The target is the putative monooxygenase YcnE from Planctomycetota.

Target sequence: MSISKLITIKAKLNNEQNLLELLKEMVAESKKEMGCLTYDLYQETQNPREFSLMETWESKEDLKAHKQSEHFKYFVLKAPELIEDKSSVELIHHA

Starting binder sequence: SRAERRARRSRRRARRRLLRLQRRIRPVQARIEQAERAGLLPPGGGGDTPDVRELRRLLRVYYPIFDAYWNDDLTPEDLAEQ

Predicted complex (target, then binder):
Amino acid sequence: MSISKLITIKAKLNNEQNLLELLKEMVAESKKEMGCLTYDLYQETQNPREFSLMETWESKEDLKAHKQSEHFKYFVLKAPELIEDKSSVELIHHA
Amino acid sequence: SRAERRARRSRRRARRRLLRLQRRIRPVQARIEQAERAGLLPPGGGGDTPDVRELRRLLRVYYPIFDAYWNDDLTPEDLAEQ
């Protein structure tokens, strides 16, 4: 069963560009993964520190494999210094 | 809500702990990367030196905390200060 997640991320002040670059690399590498159905990055027009990442994975196993990827491990080591806060929710796709 | 405020506090504490670990990880990782560039260590985290062993030890603590932080799955043990 597919898994959809919405992750919202607030950049630390003055780290918007660095976070954007890190997240764009995540998008590029994640879209290459088997089982990655959606991996789209958004930034608020009025609040440039606010980013949203929409992910859909074909299976739970594919999401687990994503979390073991080299690009995810790189993200893990860089993210806390660029991010002020984040939240995530798992979603059910209805239409 | 009270639950949302607790969650934010937990995430702030976890982030601070992750940043403290990063301050220890960065210099070790930098030395390993320099040694790899100089041909003194195999690339990709191979080898068996004090720095490589220390990085592995720090990451064994770091990765589970980050995973809990990132998945909104923090526990009191993840937030415990020693």

All structures and effects on binding described here are computed estimates, and none has been measured.

## Variant 1

The binder receives Phe66Leu and Asp72Glu. Predicted outcome: a large loss of affinity relative to the template, the leading design at each step and here the starting binder.

In the template, Phe66 on the binder's second helix rests against the target's helical Phe75, Val76, Ala79 and Pro80. The binder's loop residue Asp72 forms a salt bridge with target Lys86 and hydrogen bonds with target Ser88. The variant cannot be placed reliably on the target. Leucine may underfill the nonpolar patch, or the longer glutamate may misalign the polar bonds.

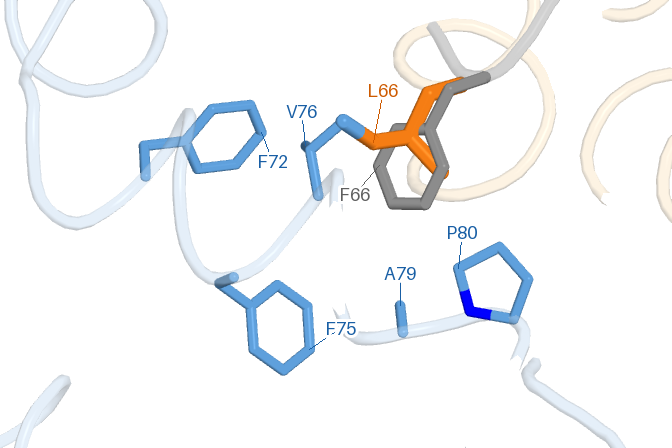
Phe66Leu near target Phe72, Phe75, Val76, Ala79 and Pro80, with the old side chain gray, the new one orange and target residues blue. The close-ups each come from a single predicted structure, whose polar contacts are dashed; the description keeps to bonds found in a majority of the models.

## Variant 2

By the model's reckoning, the Phe66Glu and Tyr69Met variant is a far weaker binder than the template.

Its placement is again uncertain. Glutamate brings a charge to the nonpolar patch, and methionine removes a binder ring that lies against target Lys86. Both this variant and the previous one replace Phe66, which suggests that its ring matters, although neither isolates it.

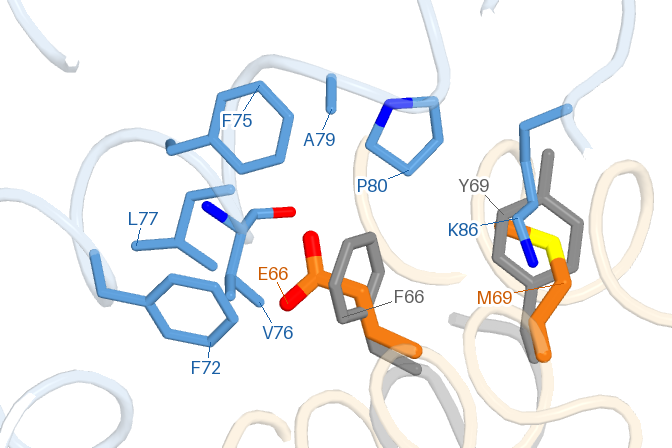
Phe66Glu and Tyr69Met, laid onto the template's pose, near target Phe75, Val76, Pro80 and Lys86.

## Variant 3

If the binder takes on Arg8Tyr and Arg11Trp, its engagement with the target will likely be severely impaired.

Both sit on the binder's first helix. Arg8 only grazes target Asp85, and Tyr8 makes no lasting contact. Arg11 forms a salt bridge with Asp85 and a hydrogen bond to the target's Lys86 backbone, whereas Trp11 merely leans on these residues. This charged strand probably favors arginine's polar bonds over aromatic bulk.

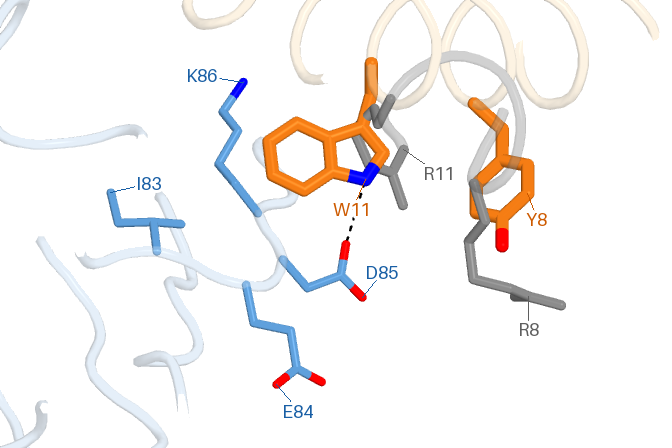
Arg11Trp and Arg8Tyr near target Ile83, Glu84, Asp85 and Lys86.

## Variant 4

With Ala68Arg and Tyr69Trp in place, the binder is predicted to outbind the template.

Binder position 68 stays off the target. Trp69 keeps the tyrosine's packing and backbone hydrogen bond with target Lys86, and its larger ring also reaches target Pro80 and Ile83. Elsewhere, binder Arg15 settles against target Ile83 and Glu84, and binder Asp67 gains a salt bridge to target Lys67, while binder Trp70 loses touch with target Phe72. The tryptophan's wider nonpolar coverage is a plausible cause, but neither edit is tested alone. Both carry forward into the new template.

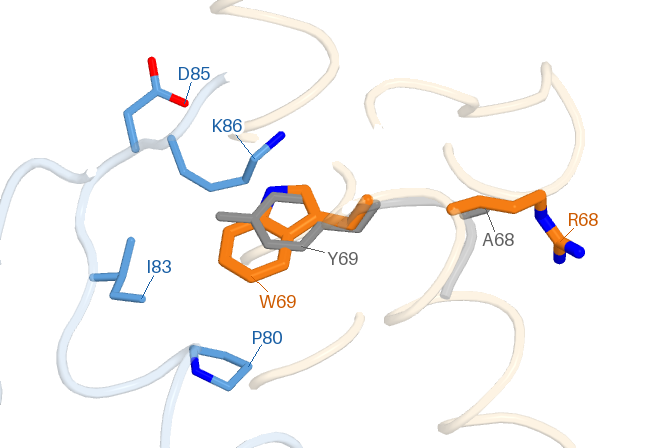
Tyr69Trp and Ala68Arg near target Pro80, Ile83, Asp85 and Lys86.

## Variant 5

The edits are Arg26Trp and Asn71Ser. Predicted outcome: a loss of affinity.

On the binder's first helix, Trp26 trades a salt bridge with target Glu81 for packing against target Lys78. On the second, the shorter Ser71 gives up asparagine's hydrogen bonds to target Lys5 and Lys67 and only brushes Lys86. Binder Arg11 also loses its bonds to target Asp85 and Lys86. The added packing apparently fails to offset these polar losses, and the template stands.

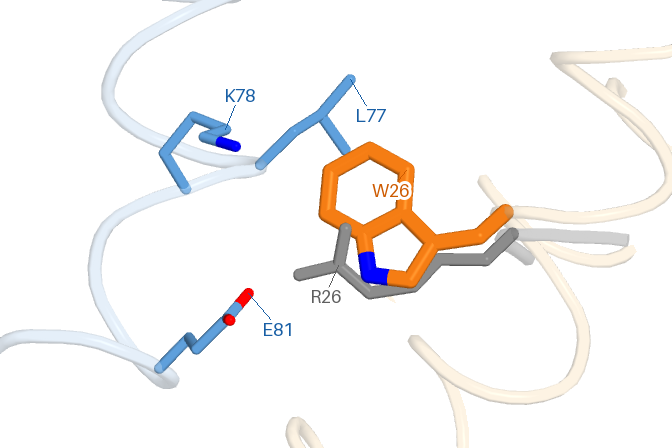
Arg26Trp near target Leu77, Lys78 and Glu81.

## Variant 6

The model rates the Gln22Leu variant a stronger binder than the template.

Gln22, on the binder's first helix, hydrogen bonds to the backbone of target Leu77. Leu22 instead nestles against Leu77, Pro80 and Glu81 of the target helix, and binder Arg26 picks up a bond to the Leu77 backbone. The binder thus seems to gain nonpolar contact while keeping that backbone satisfied. This variant becomes the template.

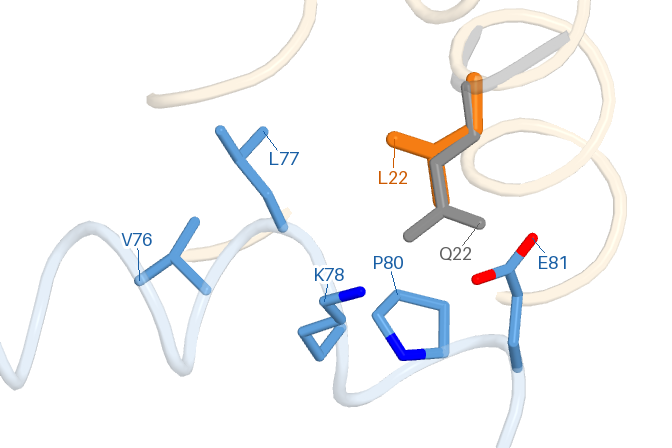
Gln22Leu near target Val76, Leu77, Lys78, Pro80 and Glu81.

## Variant 7

If the binder adopts Val52Asp and Val61Glu, its engagement will likely be preserved.

Both positions lie on the binder's second helix and stay clear of the target, which probably explains why the charges are tolerated. Binder Trp69 loses contact with target Lys86 at no evident cost. The template is kept.

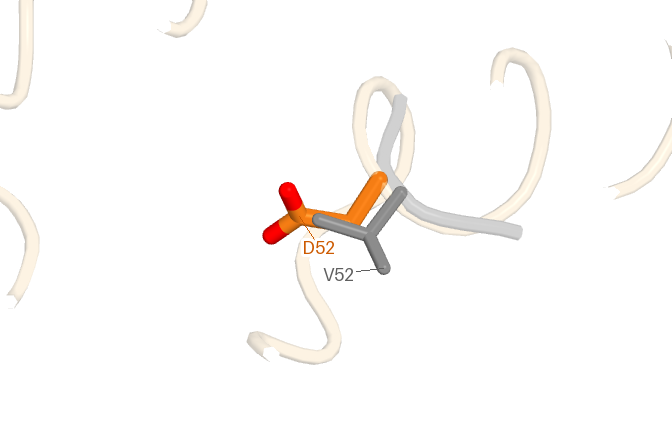
Val52Asp, with no target residue close enough to draw.

## Variant 8

With Ala3Arg and Glu33Arg, the binder is expected to match the template.

Neither of these positions on its first helix engages the target, so the added positive charge finds no partner there.

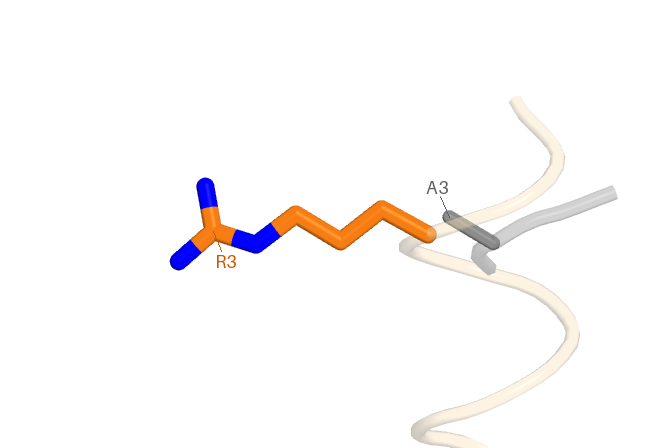
Ala3Arg, with no target residue nearby.

## Variant 9

Glu33Arg is paired with Leu41Ala. Predicted outcome: no appreciable change in affinity.

Binder position 33 again makes no target contact, and trimming Leu41, in a binder loop, removes none.

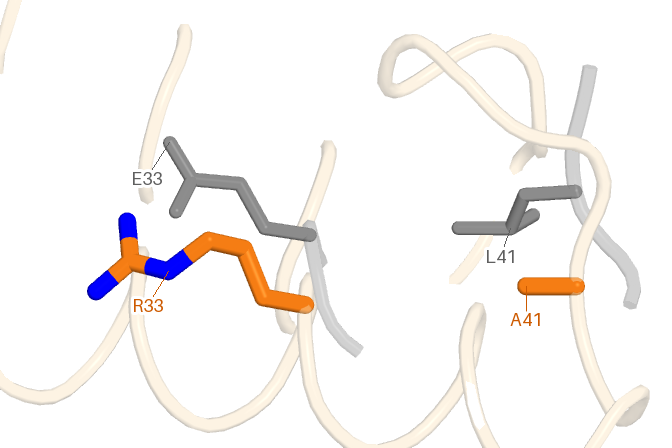
Glu33Arg and Leu41Ala, with no target residue in range.

## Variant 10

By the model's estimate, the Asp48Asn variant binds about as well as the template.

The edit neutralizes a charge in a binder loop that does not meet the target.

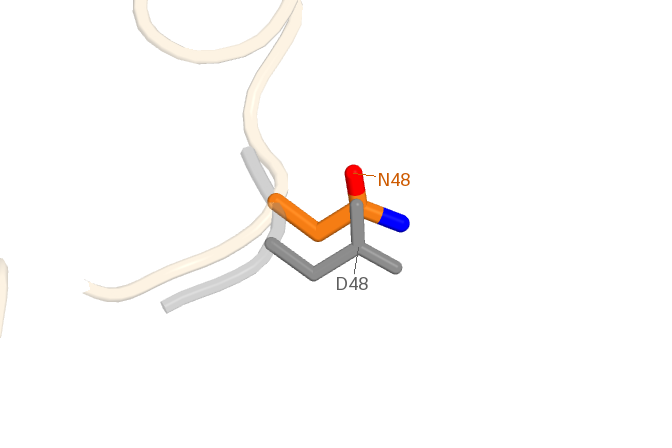
Asp48Asn, with no target residue nearby.

## Variant 11

If the binder takes on Val52Asp alone, its engagement will likely be maintained.

Neither side chain reaches the target. Binder Trp69 keeps its hold on target Lys86 this time, so Val52Asp alone does not reproduce the shift in variant 7.

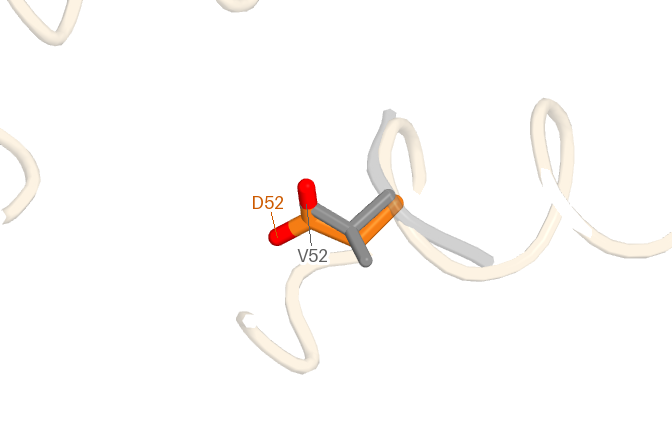
Val52Asp, with no target residue in range.

## Variant 12

With Tyr63Ile in place, the binder appears in the model to equal the template.

Tyr63, on the binder's second helix, touches target Val76, and isoleucine does not. The contact seems dispensable, perhaps because binder Tyr62 and Phe66 still cover Val76. The edit is not retained.

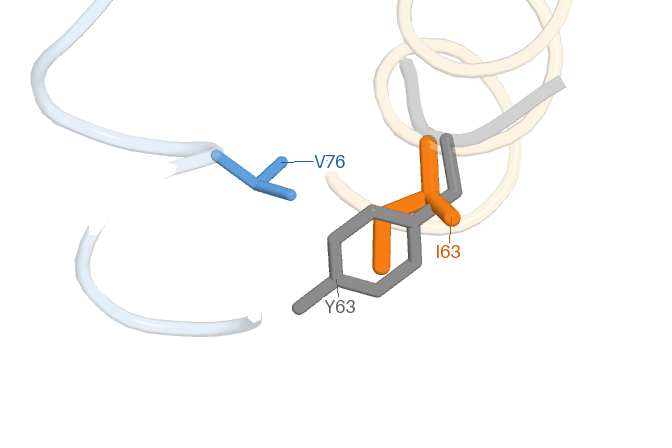
Tyr63Ile near target Val76.

## Variant 13

The edit is Ala14Thr. Predicted outcome: essentially unchanged affinity.

Neither residue contacts the target from this spot on the binder's first helix. Binder Arg15 and Trp70 lose their packing against target Ile83 and Ile9, respectively, without apparent penalty.

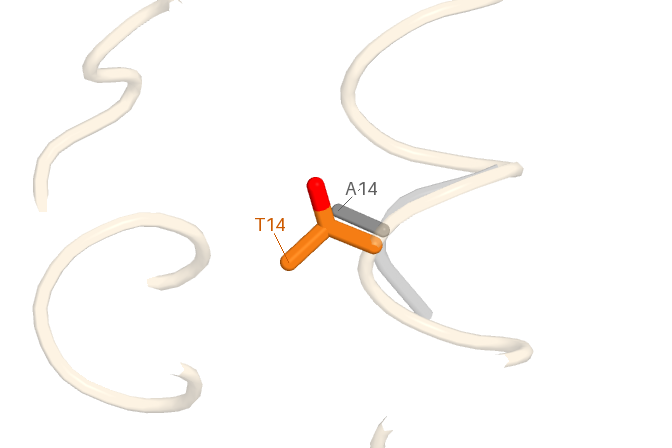
Ala14Thr, with no target residue nearby.

## Variant 14

The model puts the Arg24Gln and Glu33Arg variant on a par with the template.

The edits rearrange charge along the binder's first helix, at positions that do not engage the target.

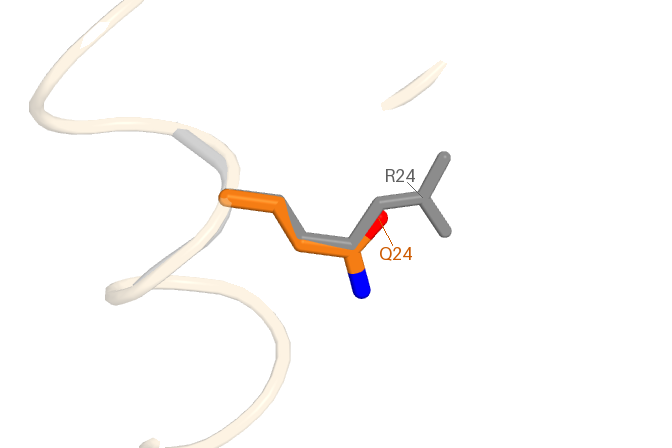
Arg24Gln, with no target residue in range.

## Variant 15

If the binder acquires Ala38Arg and Arg56Glu, its engagement will likely stay the same.

Its first helix gains a charge and its second has one reversed, both outside the interface.

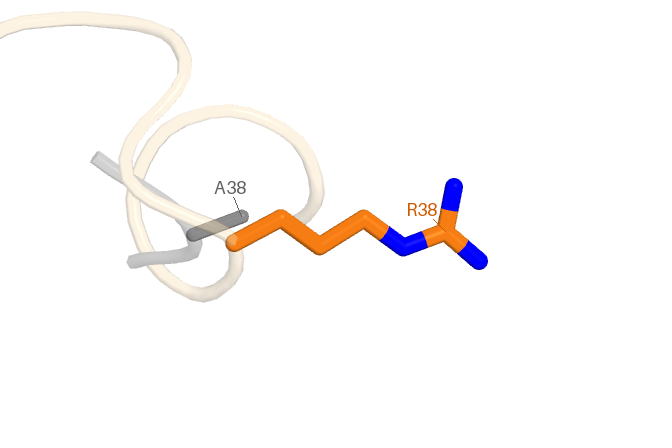
Ala38Arg, with no target residue nearby.

## Variant 16

With Arg26His and Leu79Ala, the binder is predicted to keep pace with the template.

Binder Arg26 bonds to the target's Leu77 backbone and forms a salt bridge with Glu81. His26 retains only a hydrogen bond to Glu81, while position 79, in a binder loop, makes no contact. A polar link to Glu81, which tryptophan lacks in variant 5, may therefore suffice. Neither edit is kept.

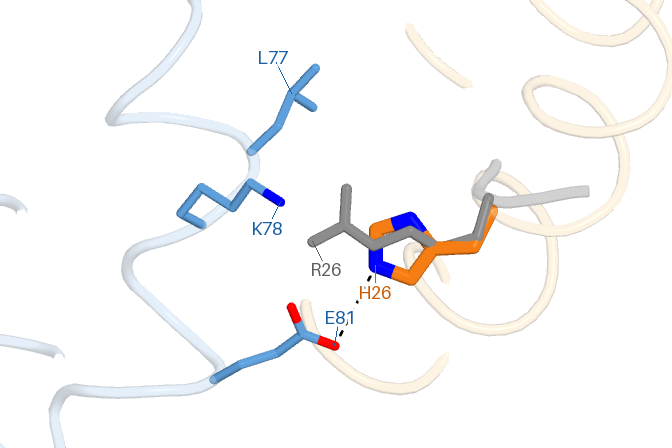
Arg26His near target Leu77, Lys78 and Glu81.

## Variant 17

Arg11Ile is combined with Tyr62Trp. Predicted outcome: a large loss of affinity.

Binder Ile11 makes none of arginine's bonds to target Asp85 and Lys86. On the binder's second helix, Trp62 keeps its packing with target Val76 and Leu77 and reaches Pro80, but lacks tyrosine's hydrogen bond to the Val76 backbone. Binder Leu22 also loses contact with Pro80. The parallel with variant 3 points to Arg11, although the tryptophan may contribute.

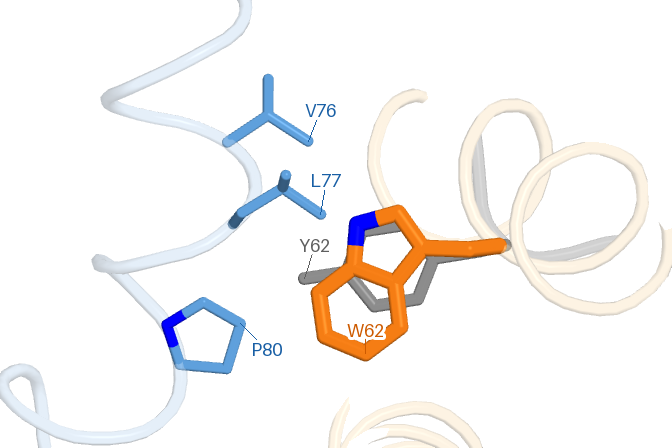
Tyr62Trp near target Val76, Leu77 and Pro80.

## Variant 18

By the model's reckoning, the Ala14Asn and Thr75Asp variant is as good a binder as the template.

Neither binder position, one helical and one in a loop, meets the target. Small shifts elsewhere seem to balance, with binder Phe66 gaining contact with target Phe72 while binder Trp69 loses its backbone bond to target Lys86.

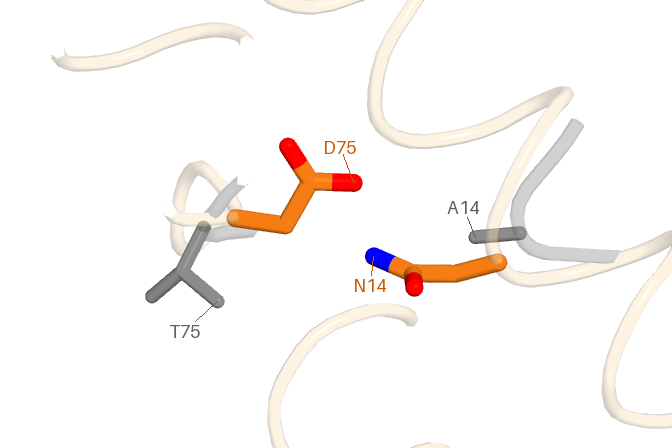
Ala14Asn and Thr75Asp, with no target residue in range.

## Variant 19

If the binder takes on Leu79Ala alone, its engagement will likely be preserved.

This binder loop position stays off the target. Binder Trp69 loses contact with target Lys86, and binder Arg15 its packing against target Ile83, but the edit offers no direct explanation for either shift. The template is unchanged.

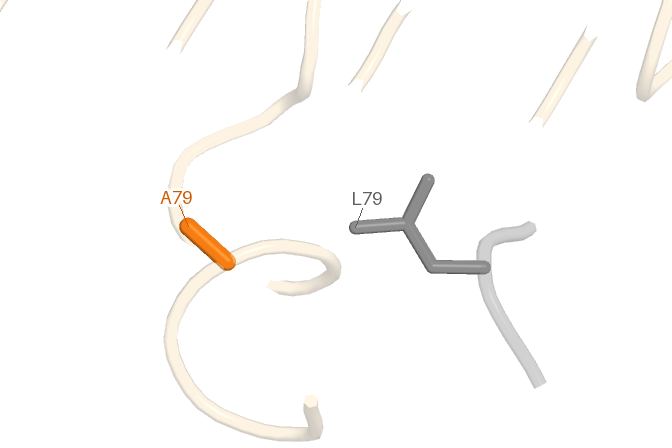
Leu79Ala, with the old binder laid onto the new pose and no target residue nearby.

## Final design

The best design is variant 6, which carries Gln22Leu, Ala68Arg and Tyr69Trp. It has a confidently modelled interface and is predicted to bind better than the starting binder.

Final binder sequence: SRAERRARRSRRRARRRLLRLLRRIRPVQARIEQAERAGLLPPGGGGDTPDVRELRRLLRVYYPIFDRWWNDDLTPEDLAEQ

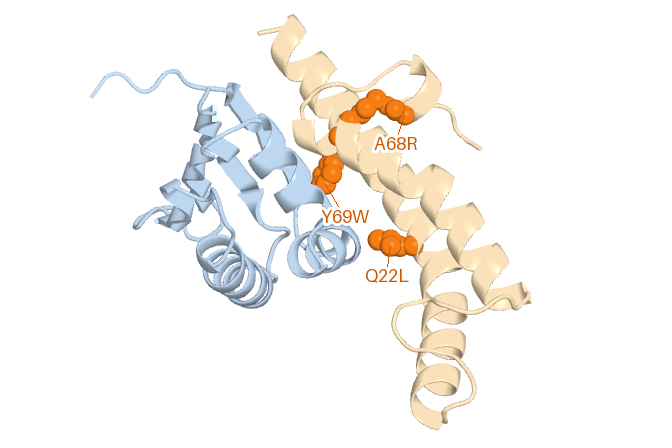
The final complex, with the target pale blue, the binder pale orange and the side chains that differ from the start as orange spheres.

The predictions favor nonpolar coverage of the target from Phe75 to Ile83. The binder supplies this through Leu18, Leu19 and Leu22 around target Pro80, and through the rings of Tyr62, Phe66 and Trp69. Binder Trp70, which is never varied, extends the coverage to target Ile7 and Ile9. Leucine at position 22 is the only predicted gain traced to a single edit, and tryptophan at 69 is supported as part of a pair.

Around this patch, the predictions favor polar partners. Binder Arg11 pairs with target Asp85, arginine or histidine at 26 with target Glu81, Asn71 with target Lys5 and Lys67, and Asp72 with target Lys86 and Ser88.

The edits to avoid are those that replace the binder's Phe66 ring or put a nonpolar side chain at position 11, with further caution over shortening Asn71 or placing tryptophan at 26, though each is tested only alongside another edit. Binder Tyr63 appears replaceable, and variants edited only outside the interface leave predicted affinity about the same.